Q: The target is a BON domain-containing protein from a Planctomycetales bacterium.

Target sequence: MPALLNPNAPLLLNEVVNDLLQTSQDLQVRQVHCQTSGSELVLRGCVASFDTKQLAQHIATAACGMRQISNEIVVLPG

Starting antibody Fv, with heavy (HC) and light (LC) chains each numbered sequentially: VH: QVQLVQSGAEVKKPGASVKVSCKASGYTFTDYPIHWVRQAPGQGLEWMGWINPKDGGTNYTQMFQGRVTMTRDTSISTAYMEVSRLRSDDTAVYYCARLPVLRMDDDDEDVWGKGTTVTVSS VL: QSALTQPPSASGSPGQSVTISCTGTSSDIGRLRVVSWYQQHPGKAPKLMIYENSERASGVPDRFSGSKSGNTASLTVSGLQAEDEADYYCSSPTSSGKVVFGGGTKLTVL

A model of the two together, with the target as the first chain:
């Protein structure tokens, strides 16, 4: 049980944010991915509305603040 | 010195509104969310919501949706929180805060205002 | 609708250790969600003690430690001192872009 005996598992910022996105009630937010790029977190994906893009950013912001987020989600309505 | 300075205590009647200010200094105001957290007498901390000072975007706890408005004025580095249709159970200390983020930098700490006591009584 | 459950009180004698729990579910704490811990003395604003489950905030003595296992985060205070008597709150971000606090634990130093 080596991995299960590490109660403070390494915190990769992108993995924490991706887990939050994957557990969203919004199905399109679950398809958004967070990647590390240099000192920034980049949000990528395609969603149908600005509200959904904003929700993804709120999720990342709650976890890691605003300073290091680049929201590159594309909005393709209809 | 990074600090958040809040407006003074308020006494209100049920049905009124209250607007609390929170002036930031010592850091770039538009780089961090401002959170609002309240605490009723003898009770725990209750997160109300936050505002993104750069674009004015907000996210509120469902319980306060429709009664709370968070705004800011970036020219004076000040955030505002207004609660309308006050009830006696809105009596609390209201804090503004810059809360910790994942992967805190060495120079980033939580910053709290001293709190603003709002008393709602007839 | 993730509530973070803390015992309402905890106590220990000077020099002893006490552990305060913060219990969620397999859908939140049991995943990669991070937990922070705050200390609050009467009449004062809260102060961050632990972030990212186990990292001490600047200036926090190493007798404060945090951990997370299963659905439970824990704050352990060792070498209890009178000044540790305070309320302690856990906190975590949510998948709706919000923040929740636990109900708080009043720590008494006997």
């Amino acid at each position: 049980m080596p991995a299960l005996l590490n109660p403070n598992a390494p915190l990769l910022l992108n993995e924490v944010v991706n887990d939050l996105l994957q557990t969203s009630q919004d199905l399109q937010v679950r398809q958004v991915h967070c990647q590390t790029s240099g000192s920034e977190l980049v949000l990528r994906g395609c969603v149908a509305s600005f509200d959904t893009k904003q929700l993804a950013q709120h999720i990342a912001t709650a976890a890691c603040g605003m300073r290091q987020i680049s929201n590159e989600i594309v909005v393709l309505p209809g | 010195q990074v600090q958040l300075v809040q407006s003074g205590a308020e006494v209100k009647k049920p049905g009124a509104s209250v607007k609390v200010s929170c002036k930031a200094s010592g850091y770039t105001f538009t780089d961090y969310p401002i959170h609002w957290v309240r605490q009723a007498p003898g009770q725990g901390l209750e997160w109300m919501g936050w505002i993104n000072p750069k674009d004015g975007g907000t996210n509120y706890t469902q319980m306060f949706q429709g009664r709370v408005t968070m705004t800011r004025d970036t020219s004076i580095s000040t955030a505002y929180m207004e609660v309308s249709r006050l009830r006696s159970d809105d009596t609390a200390v209201y804090y503004c805060a810059r809360l910790p983020v994942l992967r805190m930098d060495d120079d980033d700490e939580d910053v709290w205002g001293k709190g603003t006591t709002v008393t709602v009584s007839s | 609708q993730s509530a973070l459950t803390q015992p309402p009180s905890a106590s220990g004698s000077p020099g002893q250790s006490v552990t305060i729990s913060c219990t969620g579910t397999s859908s939140d704490i049991g995943r990669l969600r991070v937990v922070s811990w705050y200390q609050q003395h009467p009449g004062k604003a809260p102060k961050l003690m632990i972030y990212e489950n186990s990292e001490r905030a600047s200036g926090v003595p190493d007798r404060f430690s945090g951990s997370k296992s299963g659905n439970t985060a824990s704050l352990t205070v060792s070498g209890l001192q009178a000044e540790d008597e305070a309320d302690y709150y856990c906190s975590s971000p949510t998948s709706s872009g919000k923040v929740v606090f636990g109900g708080g634990t009043k720590l008494t130093v006997l």

A: All structures and binding effects discussed here are computed predictions, not measurements.

Q: HC Tyr32, in CDR-H1, hydrogen-bonds to target Arg67. What does Tyr32 to Arg do?

A: The variant scores level with the starting design, which remains the incumbent. The hydrogen bond gives way to two positive charges close together. That would normally be unfavorable, but nearby HC Asp105 and Asp108 may offset it.

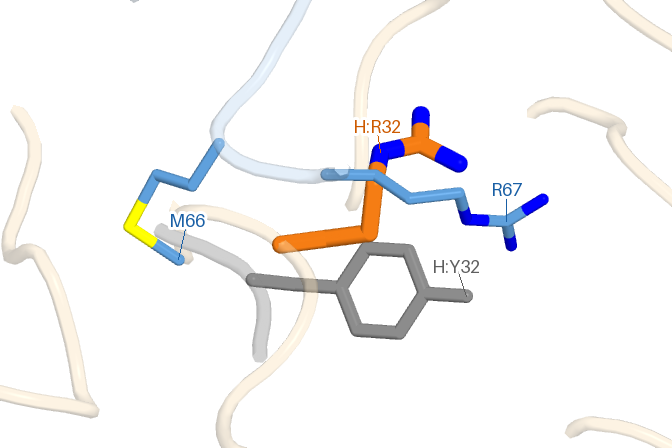
HC Tyr32 to Arg near target Met66 and Arg67, with the old side chain gray, the new one orange and target residues blue. Throughout, dashed lines are the polar contacts of just the one model drawn; the description keeps to bonds found in a majority of the models.

Q: LC Ser95, in CDR-L3, rests against target Leu20 and Thr23 and hydrogen-bonds to the Thr23 backbone. How does Ser95 to His fare?

A: Predicted affinity decreases. Histidine touches target Thr23 and Ser24 but loses both Leu20 and the hydrogen bond. Its ring probably fits poorly where the small hydroxyl reached the backbone.

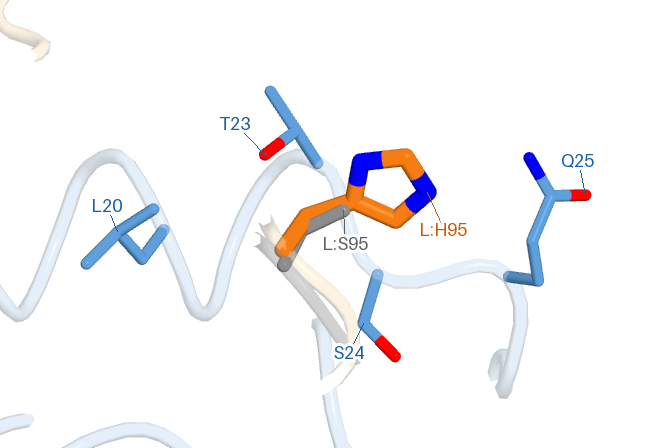
LC Ser95 to His beside target Leu20, Thr23, Ser24 and Gln25.

Q: LC Glu52, in CDR-L2, has no lasting contact with the target. What about Glu52 to Arg?

A: Predicted affinity is essentially unchanged, so the incumbent stays. Arginine finds no steady partner either, which likely explains why the charge reversal matters little. Elsewhere, HC Arg103 gains a hydrogen bond to the target Ser39 backbone, while HC Asp108 loses its salt bridge to target Arg67.

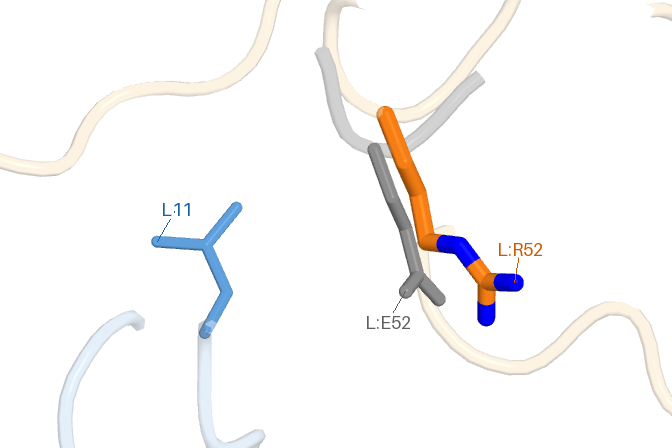
LC Glu52 to Arg, shown with target Leu11.

Q: LC Thr94 just grazes target Leu20. What follows from Thr94 to Pro?

A: This variant scores far below the incumbent, and its placement on the target is uncertain. So light a contact hardly explains that. Proline restricts the backbone and removes an amide hydrogen, so directly after LC Pro93 it may distort CDR-L3.

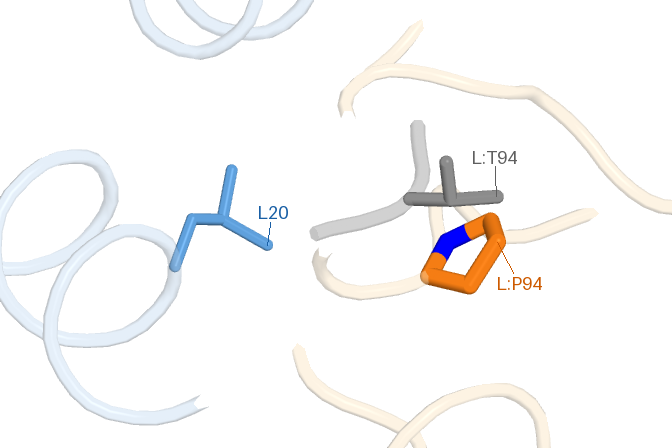
LC Thr94 to Pro near target Leu20.

Q: HC Pro53, in CDR-H2, lies against target Met66. And Pro53 to Leu?

A: It scores below the incumbent. Although larger, leucine only brushes Met66, and a new hydrogen bond from HC Asp55 to target Gln54 does not make up the difference. Proline's compact ring may hold the loop in a shape that suits the methionine.

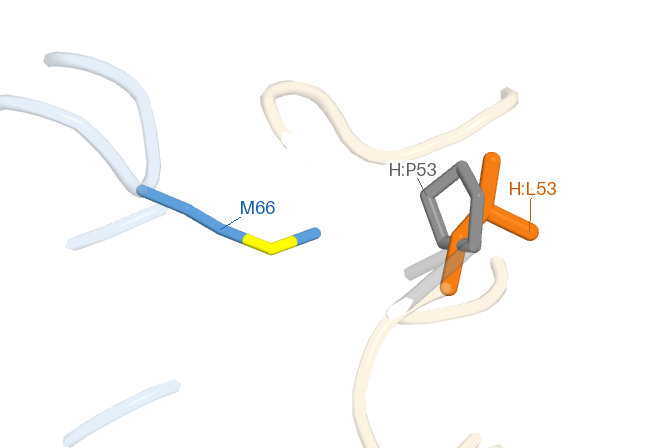
HC Pro53 to Leu next to target Met66.

Q: HC Trp50 presses against target His58 and Thr61. What happens with Trp50 to Glu?

A: Predicted affinity decreases sharply, and no reliable binding arrangement emerges. The broad indole ring covers part of a target helix. A smaller, charged side chain would probably leave that surface uncovered and be costly to bury.

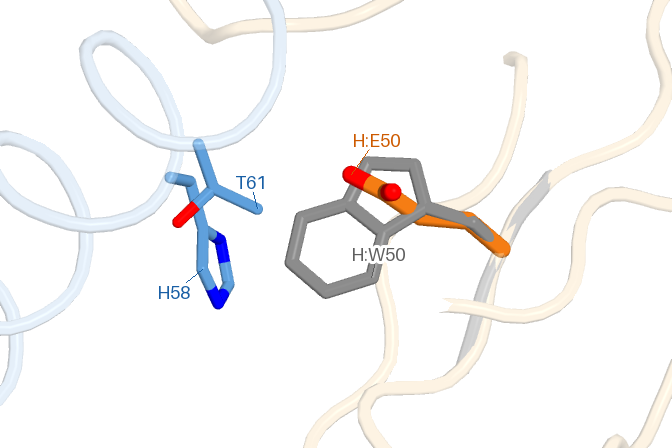
HC Trp50 to Glu with target His58 and Thr61, the variant overlaid on the earlier design's pose.

Q: LC Gly97, in CDR-L3, lightly touches target His58, Ile59 and Ala62. How does Gly97 to Thr compare?

A: It scores well below the incumbent, with the modelled position too uncertain to read contacts from. There may be no room for a side chain against this helix, or the loop may need a backbone shape that glycine adopts most easily.

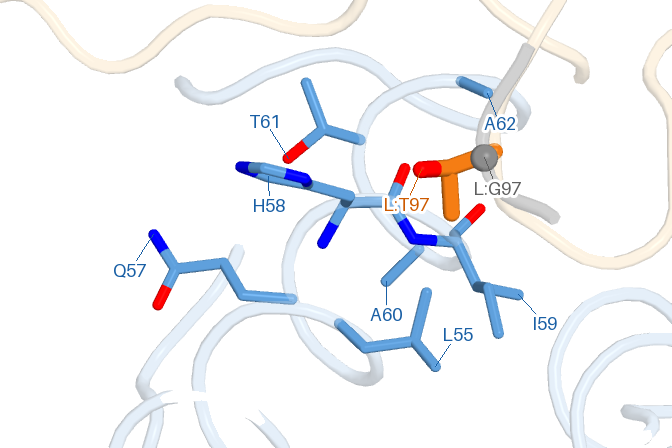
LC Gly97 to Thr by target His58, Ile59, Ala62 and their neighbors, the variant overlaid on the earlier design's pose.

Q: LC Val34, in CDR-L1, sits against target Leu11 and Val16. What does Val34 to Arg bring?

A: A decrease in predicted affinity. Arginine keeps both contacts and adds a hydrogen bond to the Leu11 backbone, but HC Asp105 loses its salt bridge to target Arg67. A long, charged residue plausibly suits this hydrophobic patch less well than valine.

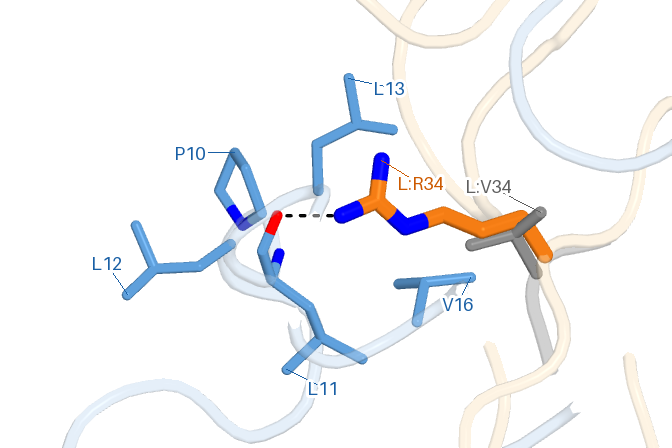
LC Val34 to Arg among target Pro10, Leu11, Leu12, Leu13 and Val16.

Q: LC Arg31 contacts target Asp19 and Thr23, forming a salt bridge with Asp19. What is the effect of Arg31 to His?

A: The variant scores far below the incumbent. Histidine holds no steady target contact, LC Leu32 loses target Glu15, and LC Ser95 loses its contact and hydrogen bond with Thr23. Shorter and mostly neutral, histidine apparently cannot replace an anchor that also steadies its neighbors.

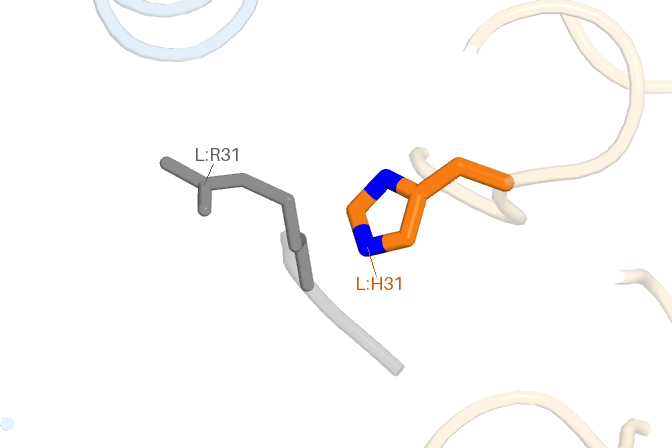
LC Arg31 to His, with the old binder overlaid on the new pose and no target residue close enough to draw.

Q: HC Asp105, in CDR-H3, forms a salt bridge with target Arg67. What about Asp105 to Glu?

A: Predicted affinity increases, and this variant becomes the incumbent. The salt bridge remains, and HC Arg103 now touches target Leu13. The extra methylene may let the acid reach Arg67 while the loop settles more comfortably.

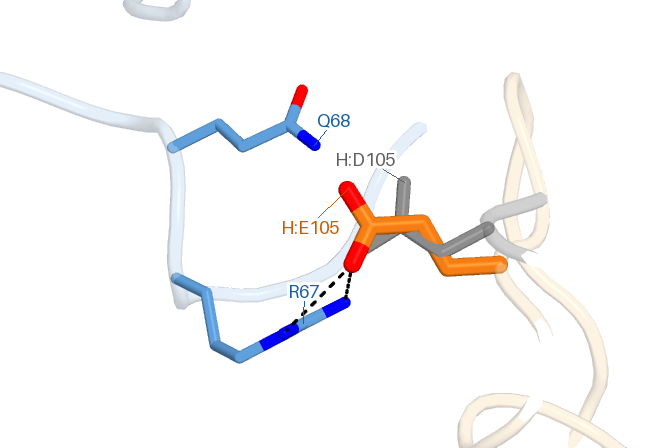
HC Asp105 to Glu near target Arg67 and Gln68.

Q: LC Ser27 skims target Thr23, and LC Ser96 skims target Leu55 and Ile59. How do Ser27 to Arg and Ser96 to Gly fare together?

A: The pair scores far below the Glu105 incumbent. Arg27 has no stable partner, and Gly96 keeps only a faint touch on Ile59. LC Arg31 no longer lies against target Asp19 and Thr23, and LC Leu32 loses target Glu15.

There are gains: HC Pro33 meets target Thr61, while HC Asp55 and LC Asp28 hydrogen-bond to target Gln54 and Thr23, respectively. A loosened CDR-L1 may outweigh these, but neither replacement can be singled out.

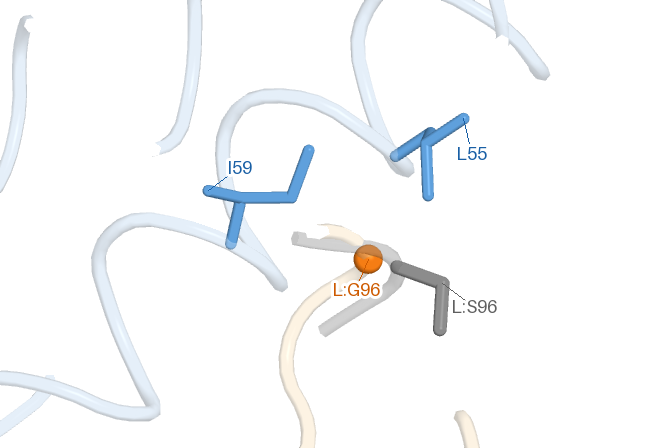
LC Ser96 to Gly near target Leu55 and Ile59.

Q: Back at LC Ser95, which touches target Leu20 and Thr23 and bonds to the Thr23 backbone, what does Ser95 to Asn do?

A: It scores above the incumbent and takes its place, carrying HC Glu105 along. Unlike histidine, asparagine preserves both contacts and the hydrogen bond, so a compact polar group seems to fit. The contacts do not explain the gain, however: HC Glu105 loses its salt bridge to target Arg67, and LC Arg33 its hydrogen bond to Thr23.

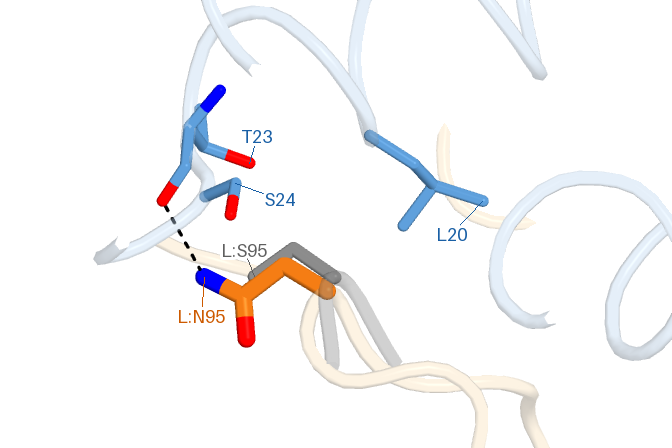
LC Ser95 to Asn beside target Leu20, Thr23 and Ser24.

Q: LC Gly97 still grazes target His58, Ile59 and Ala62. What comes of Gly97 to Ser?

A: A large decrease in predicted affinity, again without a dependable placement. Serine is smaller than threonine and unbranched, so the shared result suggests that even a small side chain crowds the helix or disturbs the loop.

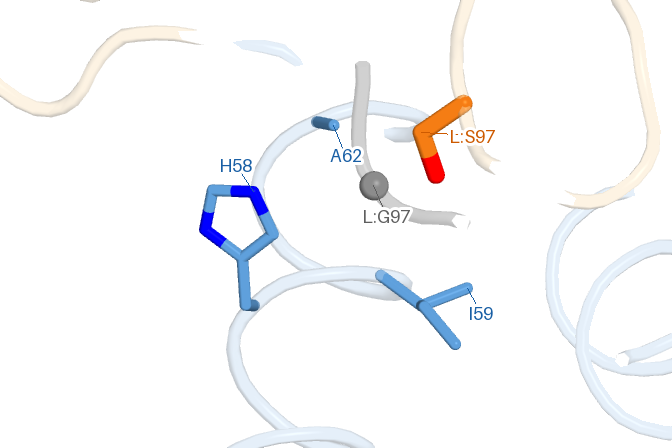
LC Gly97 to Ser facing target His58, Ile59 and Ala62.

Q: HC Pro33 contacts target Met66, and LC Arg33 contacts target Leu20. What happens when HC Pro33 to Val accompanies LC Arg33 to Val?

A: Predicted affinity increases, and both join HC Glu105 and LC Asn95 in the new incumbent. HC Val33 rests on target Gly65, whereas LC Val33 makes no steady contact. HC Asn59 gains a hydrogen bond to target His58, and LC Pro93 reaches Leu20.

Meanwhile, HC Leu102 loses target Cys64, HC Arg103 loses target Leu13, and LC Arg31 packs less against target Asp19. The interface may be settling into a better overall fit, but the credit cannot be divided between the replacements.

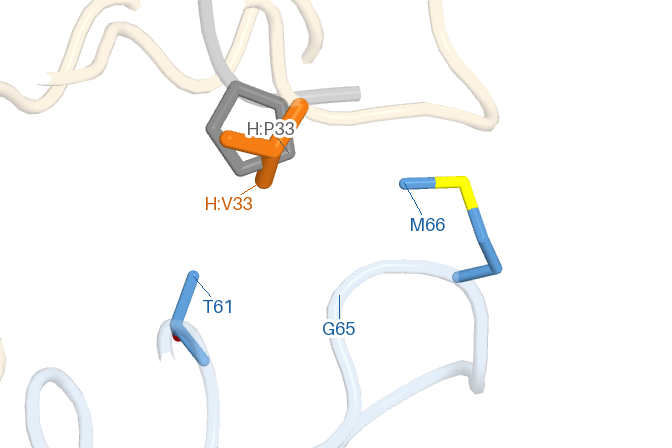
HC Pro33 to Val near target Thr61, Gly65 and Met66.

Q: LC Arg31 holds target Asp19 by a salt bridge and a backbone hydrogen bond, and touches target Thr23. LC Asn95 meets target Leu20, Thr23 and Ser24 and bonds to the Thr23 backbone. What of Arg31 to Lys with Asn95 to Gln?

A: That combination scores far below the incumbent, which stays. Lys31 keeps only Thr23, losing Asp19 despite its positive charge. Gln95 bonds to the backbone of target Thr23 and Gln25 but gives up the close packing. Lysine lacks arginine's broad guanidinium group and glutamine may be too long, though either or both could be responsible.

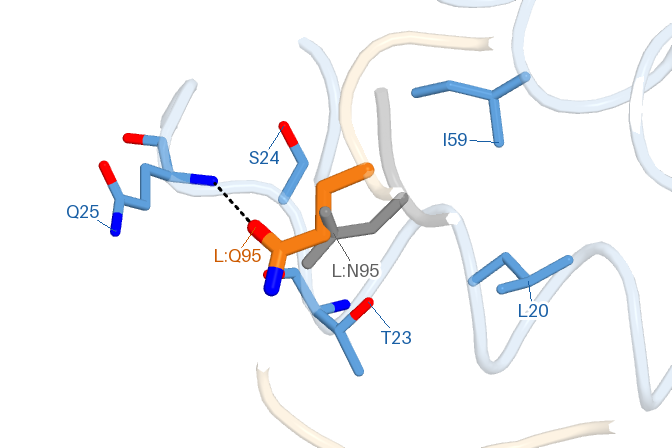
LC Asn95 to Gln with target Leu20, Thr23, Ser24, Gln25 and Ile59.

Q: Which design is best overall?

A: The one combining HC Pro33 to Val, HC Asp105 to Glu, LC Arg33 to Val and LC Ser95 to Asn. It scores far above the start, with a confidently predicted interface in which Glu105 again pairs with target Arg67.

Final sequence: VH: QVQLVQSGAEVKKPGASVKVSCKASGYTFTDYVIHWVRQAPGQGLEWMGWINPKDGGTNYTQMFQGRVTMTRDTSISTAYMEVSRLRSDDTAVYYCARLPVLRMEDDDEDVWGKGTTVTVSS VL: QSALTQPPSASGSPGQSVTISCTGTSSDIGRLVVVSWYQQHPGKAPKLMIYENSERASGVPDRFSGSKSGNTASLTVSGLQAEDEADYYCSSPTNSGKVVFGGGTKLTVL

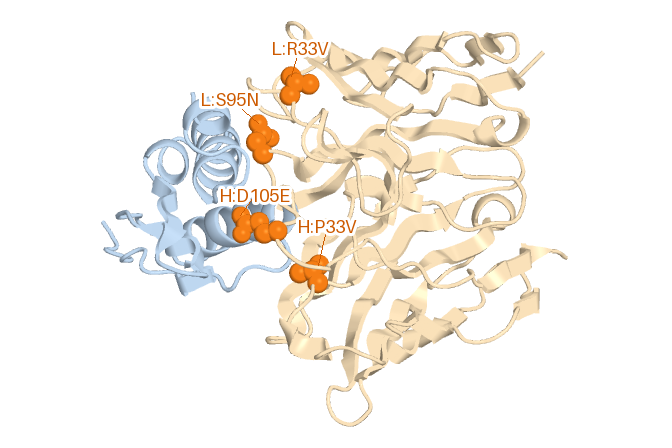
The whole final complex, with the target pale blue, the binder pale orange and side chains that differ from the start as orange spheres.

Q: What does this target want from a binder?

A: The predictions favor arginine at LC 31 for target Asp19, and an acid at HC 105 for target Arg67, with glutamate preferred to aspartate. At LC 95 they favor a compact polar residue, asparagine above serine, that bonds to the target Thr23 backbone while staying against Leu20.

Between these sites they favor nonpolar contact: HC Trp50 on target His58 and Thr61, and LC Val34 on target Val16. HC Val101 and Leu102 and LC Leu32 and Pro93 also line the modelled interface, though they are never varied. The valines at HC 33 and LC 33 are supported only as a pair.

The predictions argue for keeping LC Gly97 and HC Pro53. They argue against proline at LC 94, histidine at LC 31 or 95, and charged replacements for HC Trp50 or LC Val34, even when a replacement adds a hydrogen bond.